# Side-chain substitutions in a minibinder against a Serratia ficaria acetyltransferase

The target is a putative acetyltransferase from Serratia ficaria.

Target sequence: MNNSILFRQLDEDDADDFLAFRLSALQNAPEAFGMLYQEELARSRQDTANRLKNRLVVGAYQHDSLVGTVGFNQGETAKTRHKGYIWGLYVSDKHRGLGIGERLITELLARLDPQVVQITLSVVKENRSAISLYQRVGFTCYGEEPRALKNTDGYSDEVLMYRLI

Starting binder sequence: MISPEELRARKKGAKRKVLEAAERYREFVARTDGKSPADKAWYADFHAEMVPLLAEYDELGAMN

In silico complex, binder last:
Amino acid sequence: MNNSILFRQLDEDDADDFLAFRLSALQNAPEAFGMLYQEELARSRQDTANRLKNRLVVGAYQHDSLVGTVGFNQGETAKTRHKGYIWGLYVSDKHRGLGIGERLITELLARLDPQVVQITLSVVKENRSAISLYQRVGFTCYGEEPRALKNTDGYSDEVLMYRLI
Amino acid sequence: MISPEELRARKKGAKRKVLEAAERYREFVARTDGKSPADKAWYADFHAEMVPLLAEYDELGAMN
């Protein structure tokens, strides 16, 4: 297997890659399938491009194939620009166990606006591997959100995690 | 054995098929609320089409 994985920020020219990867990721993550998948299906290419233009999204590429992503939304007001939240961390099944998820987080952290001193995220409670990954990169659980996500056949609880920078 | 050029072309095609199907979904939901029996049948047919498209996209994306 080629050991060269390229990590870079995505921009609006990557909208097609990002949308296709997100749809695959959401289909392959049954706990998030349903409403989130359908929302992504309905999202226009232009909206996807605008999201990439206005937000920090880091992608992991093997050759020409996007194999992992993570996004970050920073607070937009004077009272909130010092913080933000992580979303959309996913590594394709065939590329797991290679440290790509941890690398995506560290590459994201290196690209943050220097004002950012607090990062939060939520993760499905049953996703023990993601929780462990976040703990290894310095996140701490501070709560749980019951019925955080509505799925096709019920609800998912989420663990709430934070890291101070 | 698939040449790097042919593999790249197949990956591009698989991606295009996924994106084109997603566009048809967007067009459909723009003109309906999704509640009629015909709309529900459309969604079932759509998922039957999209599942193998995403599977092919994933499979080709894993090839070097």

All effects on binding were estimated from modeled structures, and none has been tested by experiment.

Design 1. With Lys15Arg and Val51Thr, the binder was predicted to bind about as well as the starting sequence, which remained the baseline. In the first helix, Arg15 kept the lysine's salt bridge to target Asp17 while shifting its packing from Asp17 to Asp16. In the second helix, Thr51 only grazed target Gln27, as valine had. Similar side chains made similar contacts.

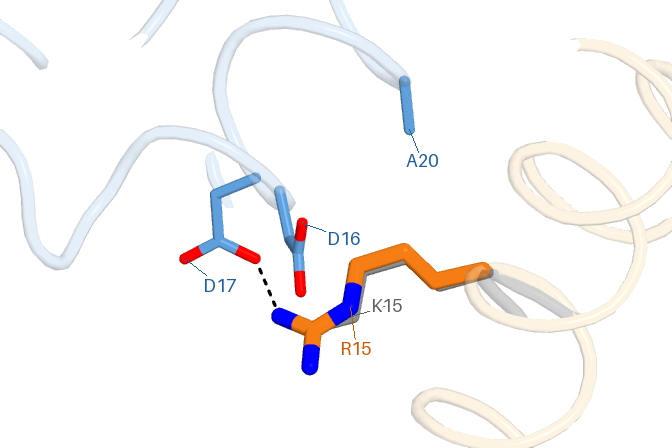
Lys15Arg near target Asp16, Asp17 and Ala20, with the old side chain gray, the new one orange and target residues blue. Here and below, any dashes link polar atoms that lie close in one sampled model; the text goes by what most predictions agree on, which may be fewer bonds.

Design 2. Tyr25Leu and Tyr57Asp gave what was expected to be a much weaker binder. Tyr25, in the first helix, had rested against target Leu41 and Ala42. Tyr57, in the second, had covered target Ala20, Phe21 and Ser24 and hydrogen-bonded to the Phe21 backbone. The variant could not be placed reliably on the target. Losing both rings and bringing a charge to a largely nonpolar patch were plausible causes, but their effects could not be separated.

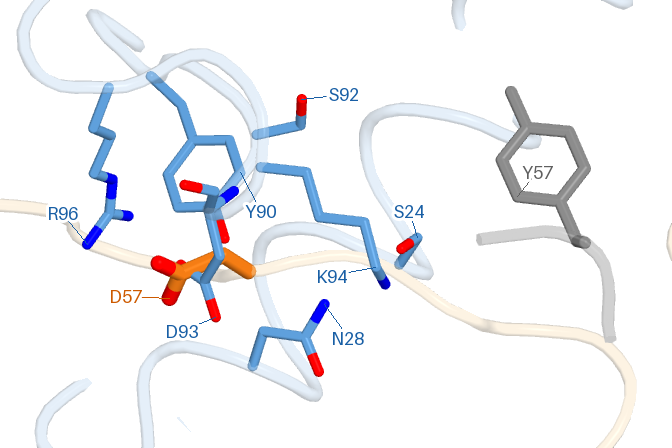
Tyr57Asp, laid onto the earlier design's pose, with target residues including Ser24, Asn28 and Lys94.

Design 3. Met50Phe alone was predicted to make binding much worse. The methionine, in the second helix, had lightly touched target Gln27, Tyr37 and Leu41, whereas phenylalanine pressed against Tyr37 and Leu41. These closer contacts did not explain the loss, although a rigid ring may have fitted less easily than a flexible chain.

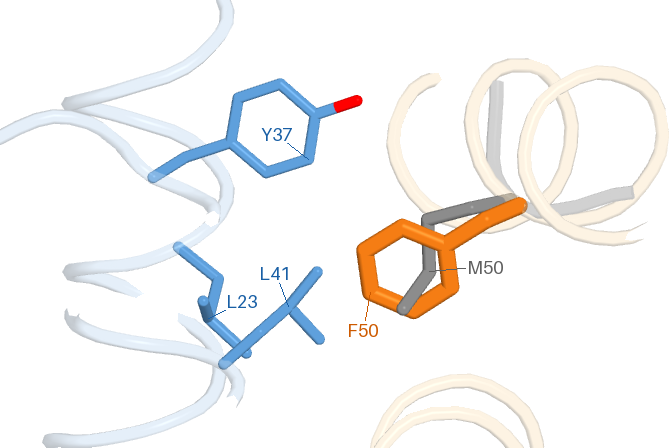
Met50Phe beside target Leu23, Tyr37 and Leu41.

Design 4. The Gly61Asn variant was expected to be a stronger binder and became the baseline. Near the end of the second helix, glycine had only skimmed target Gln62, Ser65 and His95. Asparagine lay against Ser65 and hydrogen-bonded to it. Its short amide side chain apparently suited this polar strand residue.

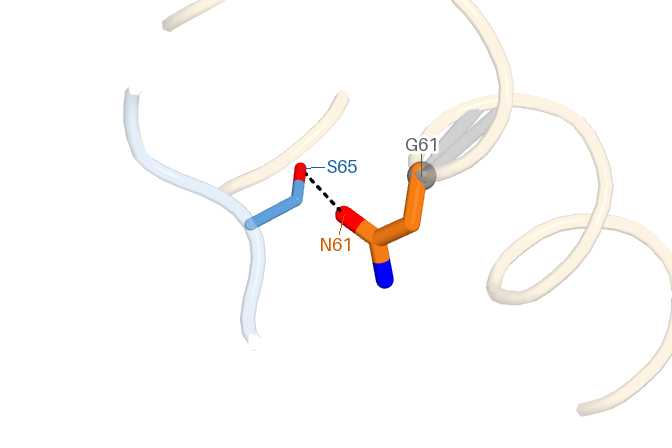
Gly61Asn next to target Ser65.

Design 5. Combining Lys11Gly with Leu19Pro led to much worse predicted binding. In the baseline, Lys11 hydrogen-bonded to target Ser65, and binder Leu19 sat against target Asp16, Leu19 and Ala20. No dependable binding arrangement emerged for the variant. Besides removing those side chains, the substitutions may have disrupted the first helix, since glycine is very flexible and proline lacks a backbone hydrogen-bond donor.

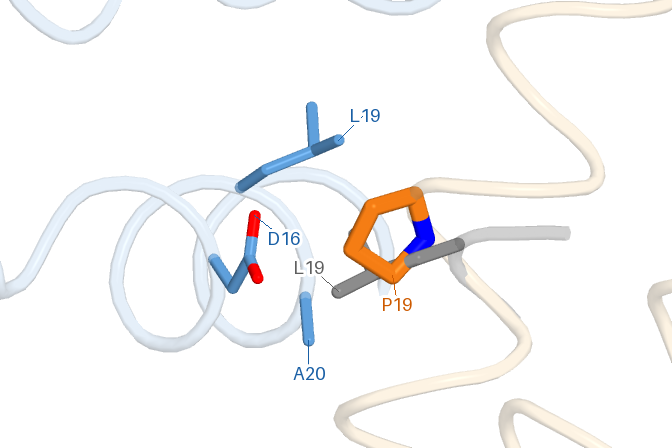
Lys15's neighbor on the first helix, Leu19, changed to proline, with target Asp16, Leu19 and Ala20.

Design 6. Lys15Ile together with Phe46His was predicted to bind better, and both were carried forward. Ile15 gave up the salt bridge to target Asp17 and settled against Asp16 and Ala20. His46, in the second helix, kept the phenylalanine's contact with target Leu41. Elsewhere, binder Arg8 gained a salt bridge to target Asp64, while Asn61 added hydrogen bonds from its own backbone to Ser65 and to the backbone of target Leu66. The gain may have reflected better overall seating and could not be assigned to either substitution.

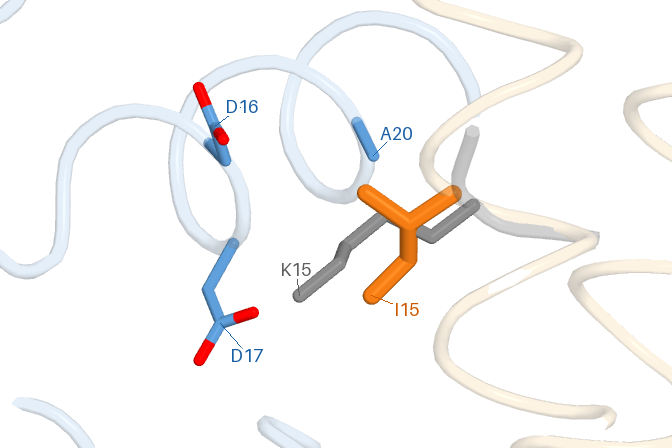
Lys15Ile among target Asp16, Asp17 and Ala20.

Design 7. A weaker binder was expected from His47Leu and Asp58Glu, both in the second helix. His47 had brushed target Gln27, whereas leucine leaned on Tyr37. Glu58 preserved the aspartate's hydrogen bonds to target Ser24 and Asn28 and added packing against Ser24. The contacts offered no clear reason for the decline, though the longer glutamate may have been costlier to hold in place.

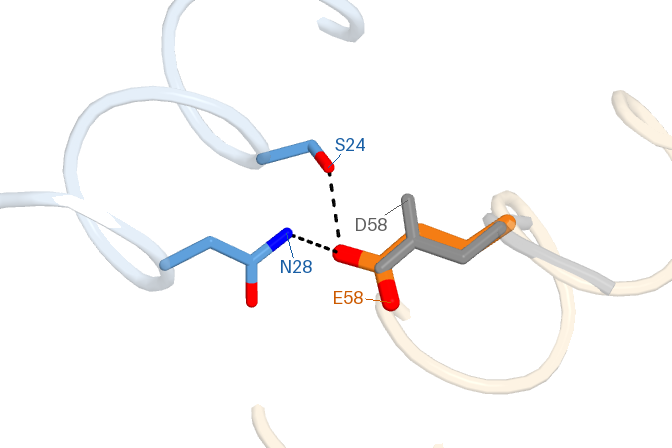
Asp58Glu with target Ser24 and Asn28.

Design 8. The combination of Ala22Ile, Tyr25Ala and Asp58Gln was predicted to bind much worse, and its position on the target was uncertain. It added bulk where Ala22 had just reached target Leu23 and Leu41, removed the ring lying on Leu41 and Ala42, and neutralized the hydrogen-bond partner of Ser24 and Asn28. As in design 2, loss of Tyr25 accompanied loss of a clear fit, but other substitutions again shared the possible blame.

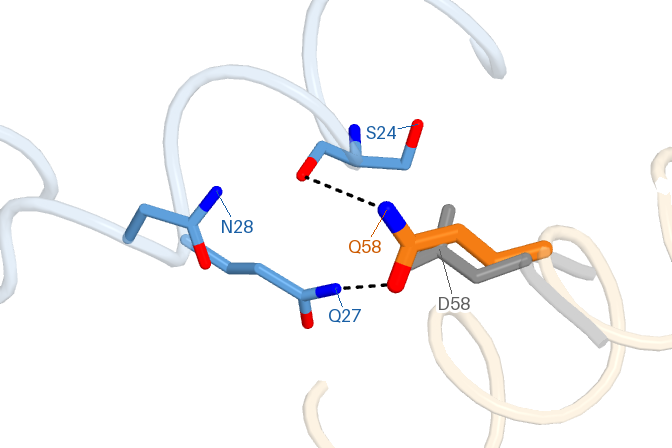
Asp58Gln near target Ser24, Gln27 and Asn28.

Design 9. On its own, Leu19Phe was expected to yield a much weaker binder. The leucine had nestled against target Asp16 and Leu19. Phenylalanine lost those contacts and met target Arg45 instead, while binder Ile15 picked up contact with Asp17. Both side chains are hydrophobic, so leucine's branched shape probably mattered here.

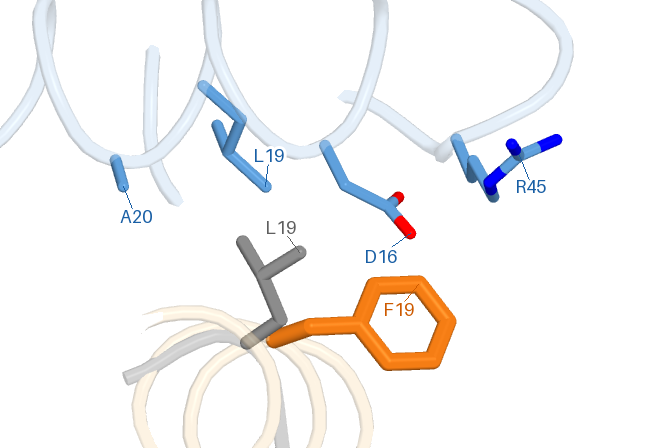
Leu19Phe with target Asp16, Leu19, Ala20 and Arg45.

Design 10. Predicted binding was much worse with Tyr57Ile. Tyrosine had spanned target Ala20, Phe21 and Ser24, but isoleucine made no persistent contact. Binder Arg8 also lost its packing against target Asp64, and the Asn61 backbone lost its hydrogen bond to Ser65. This single substitution suggested that the long, flat ring both covered its own patch and steadied other contacts.

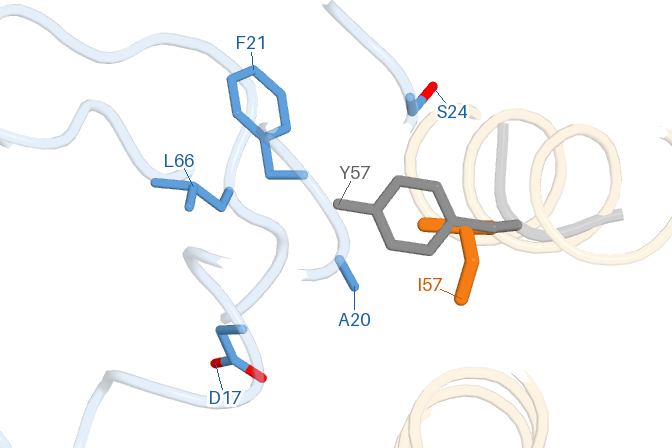
Tyr57Ile with target residues including Ala20, Phe21 and Ser24.

Design 11. Lys11Asn paired with Tyr25Trp was predicted to bind much worse. The shorter Asn11 scarcely reached target Ser65, to which lysine had hydrogen-bonded. Trp25 had no lasting target contact in place of tyrosine's packing with Leu41 and Ala42, so a larger ring did not ensure more coverage. The Asn61 backbone bond to Ser65 also disappeared. Either substitution could have driven the decline.

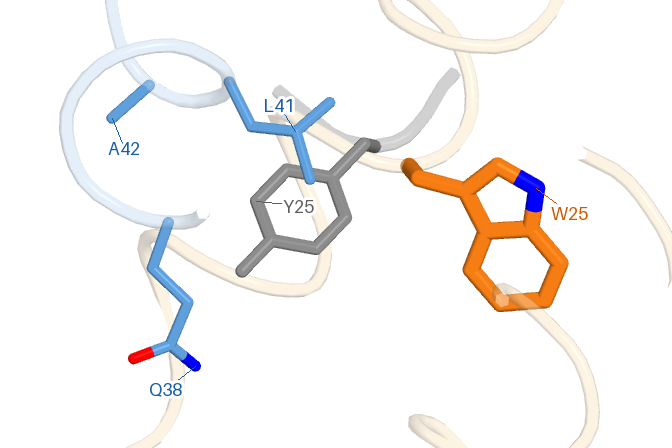
Tyr25Trp near target Gln38, Leu41 and Ala42.

Design 12. Ala22Glu, Tyr57Phe and Asn61His together were expected to make a much weaker binder. Glu22 brought a charge against target Leu19, Leu23 and Leu41, a hydrophobic patch that alanine had only bordered. Phe57 retained the tyrosine's packing. His61 still touched target Ser65 but lacked the asparagine's hydrogen bonds to Ser65 and Leu66. The poorly matched charge and lost bonds were likely contributors, although the missing tyrosine hydroxyl could not be excluded.

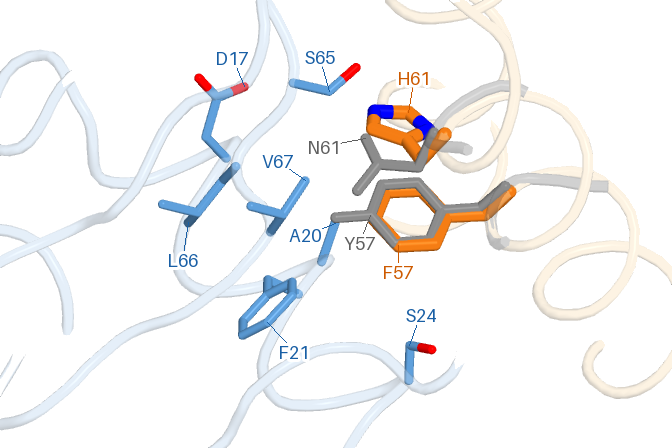
Tyr57Phe and Asn61His with target residues including Ala20, Phe21, Ser24, Ser65 and Leu66.

Design 13. With Leu19Trp and Arg26Glu, the binder was predicted to bind worse. Trp19 kept the contacts with target Asp16 and Leu19 and also reached Arg45, so size alone probably did not explain the phenylalanine result. Arg26, in the first helix, had hydrogen-bonded to the backbone of target Leu41 and Arg43. Glutamate instead formed a salt bridge to Arg45 and a hydrogen bond to its backbone. The new pairing may not have compensated for losing arginine, whose side chain readily donates hydrogen bonds to backbone carbonyls.

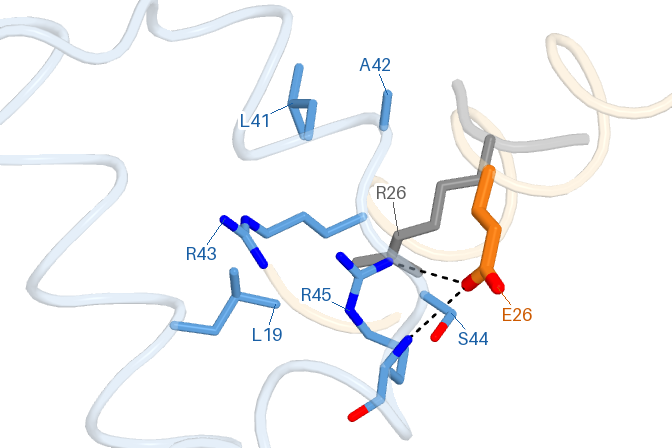
Arg26Glu with target residues including Leu41, Arg43, Ser44 and Arg45.

Design 14. The single substitution Leu60Thr was expected to give a weaker binder. Both side chains made only marginal contact with target Ser65. However, neighboring Asn61 lost its hydrogen bonds to Ser65, and Ile15 moved from target Ala20 toward Asp17, to which Tyr57 now hydrogen-bonded. Threonine is less favorable in helices than leucine and may have altered how the end of the second helix sat.

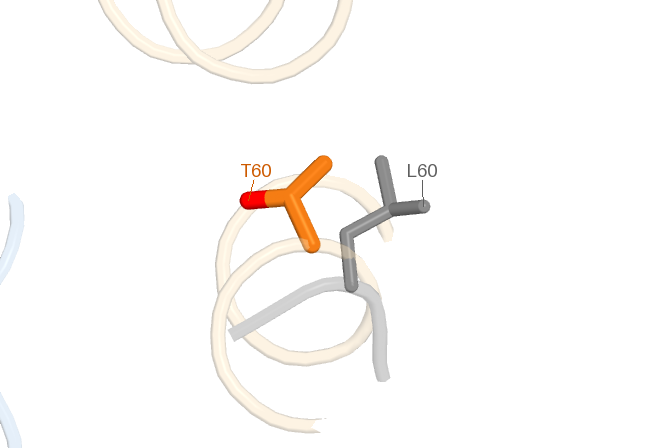
Leu60Thr, with no target residue close enough to be drawn.

Design 15. Worse binding was predicted for Arg8Lys, Leu19Ser and Ala22Gly, all in the first helix. Lys8 kept the positive charge but not the salt bridge to target Asp64. Ser19 traded packing against target Asp16 and Leu19 for a hydrogen bond to Asp16, and Gly22 retained only a faint contact with Leu41. Binder Ile15, Leu54 and Tyr57 each lost some packing as well. The smaller side chains probably loosened the fit, despite new hydrogen bonds from Tyr57 to target Asp17.

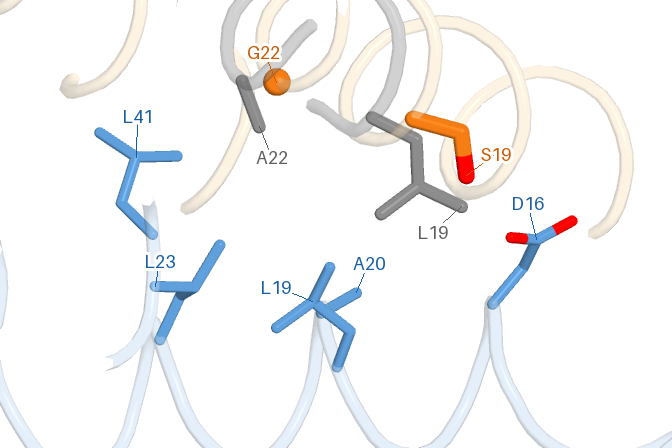
Leu19Ser and Ala22Gly with target Asp16, Leu19, Ala20, Leu23 and Leu41.

Design 16. His47Ile, Leu54Phe and Ala62Glu, all in the second helix, were expected to produce a much weaker binder. Position 47 exchanged a glancing contact with target Gln27 for one with Tyr37. Phe54 touched target Leu23, Ser24, Gln27 and Tyr37, as leucine had, and Glu62 added a salt bridge to target Lys94. Binder Tyr43 gained a hydrogen bond to target Gln38, while His46 lost contact with Leu41. Crowding by the new ring was possible, but the contacts did not account for so large a decline.

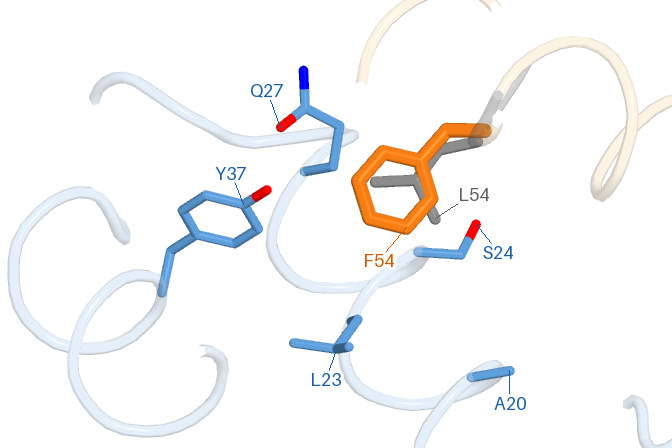
Leu54Phe with target Ala20, Leu23, Ser24, Gln27 and Tyr37.

Design 17. The variant carrying Lys12Arg, Val51Thr and Pro52Arg was predicted to bind better and became the baseline. Unlike Lys12, Arg12 formed a salt bridge to target Asp17, the partner given up in design 6. Thr51 hydrogen-bonded to target Gln27, which it had not done in design 1. Neither residue at position 52 engaged the target consistently, but removing proline may have regularized the second helix and helped position Thr51. Binder Met50 gained packing with target Tyr37 as Leu54 lost it. No substitution could be credited individually.

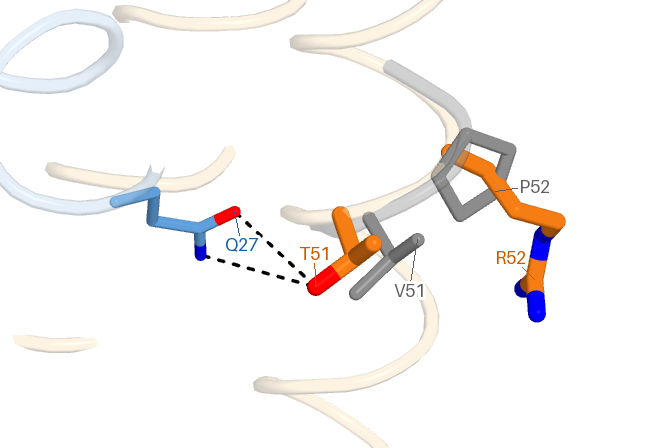
Val51Thr and Pro52Arg with target Gln27.

Design 17 was the best overall and was expected to be a much stronger binder than the starting sequence, with a confidently modeled interface. It carried Lys12Arg, Lys15Ile, Phe46His, Val51Thr, Pro52Arg and Gly61Asn.

Final binder sequence: MISPEELRARKRGAIRKVLEAAERYREFVARTDGKSPADKAWYADHHAEMTRLLAEYDELNAMN

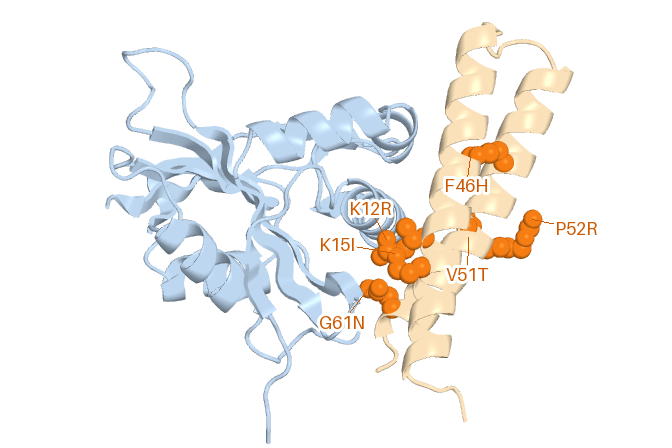
The final complex, with the target pale blue, the binder pale orange and side chains that differ from the start as orange spheres.

For this target, the predictions favored a closely fitted, largely nonpolar center. Binder Tyr57 covered target Ala20, Phe21 and Ser24, binder Leu19 met target Asp16 and Leu19, and flexible Met50 lay against target Tyr37. Single substitutions supported each of these choices. Combined substitutions gave less direct support for Ile15 beside target Ala20, a small alanine at 22, Tyr25 on target Leu41 and Ala42, and Leu54 beside target Leu23.

Around that center, the predictions favored polar side chains of suitable reach. The clearest case was Asn61 at target Ser65 and Leu66, apparently supported by binder Leu60. The best design also paired Arg8 with target Asp64, Lys11 with Ser65, Arg12 with Asp17, Arg26 with the backbone of Leu41 and Arg43, Thr51 with Gln27, and Asp58 with Ser24 and Asn28. The predictions argued against phenylalanine at 19 or 50 and loss of the ring at 57, and more tentatively against replacing Tyr25, placing a charge at 22, or introducing glycine or proline into the first helix.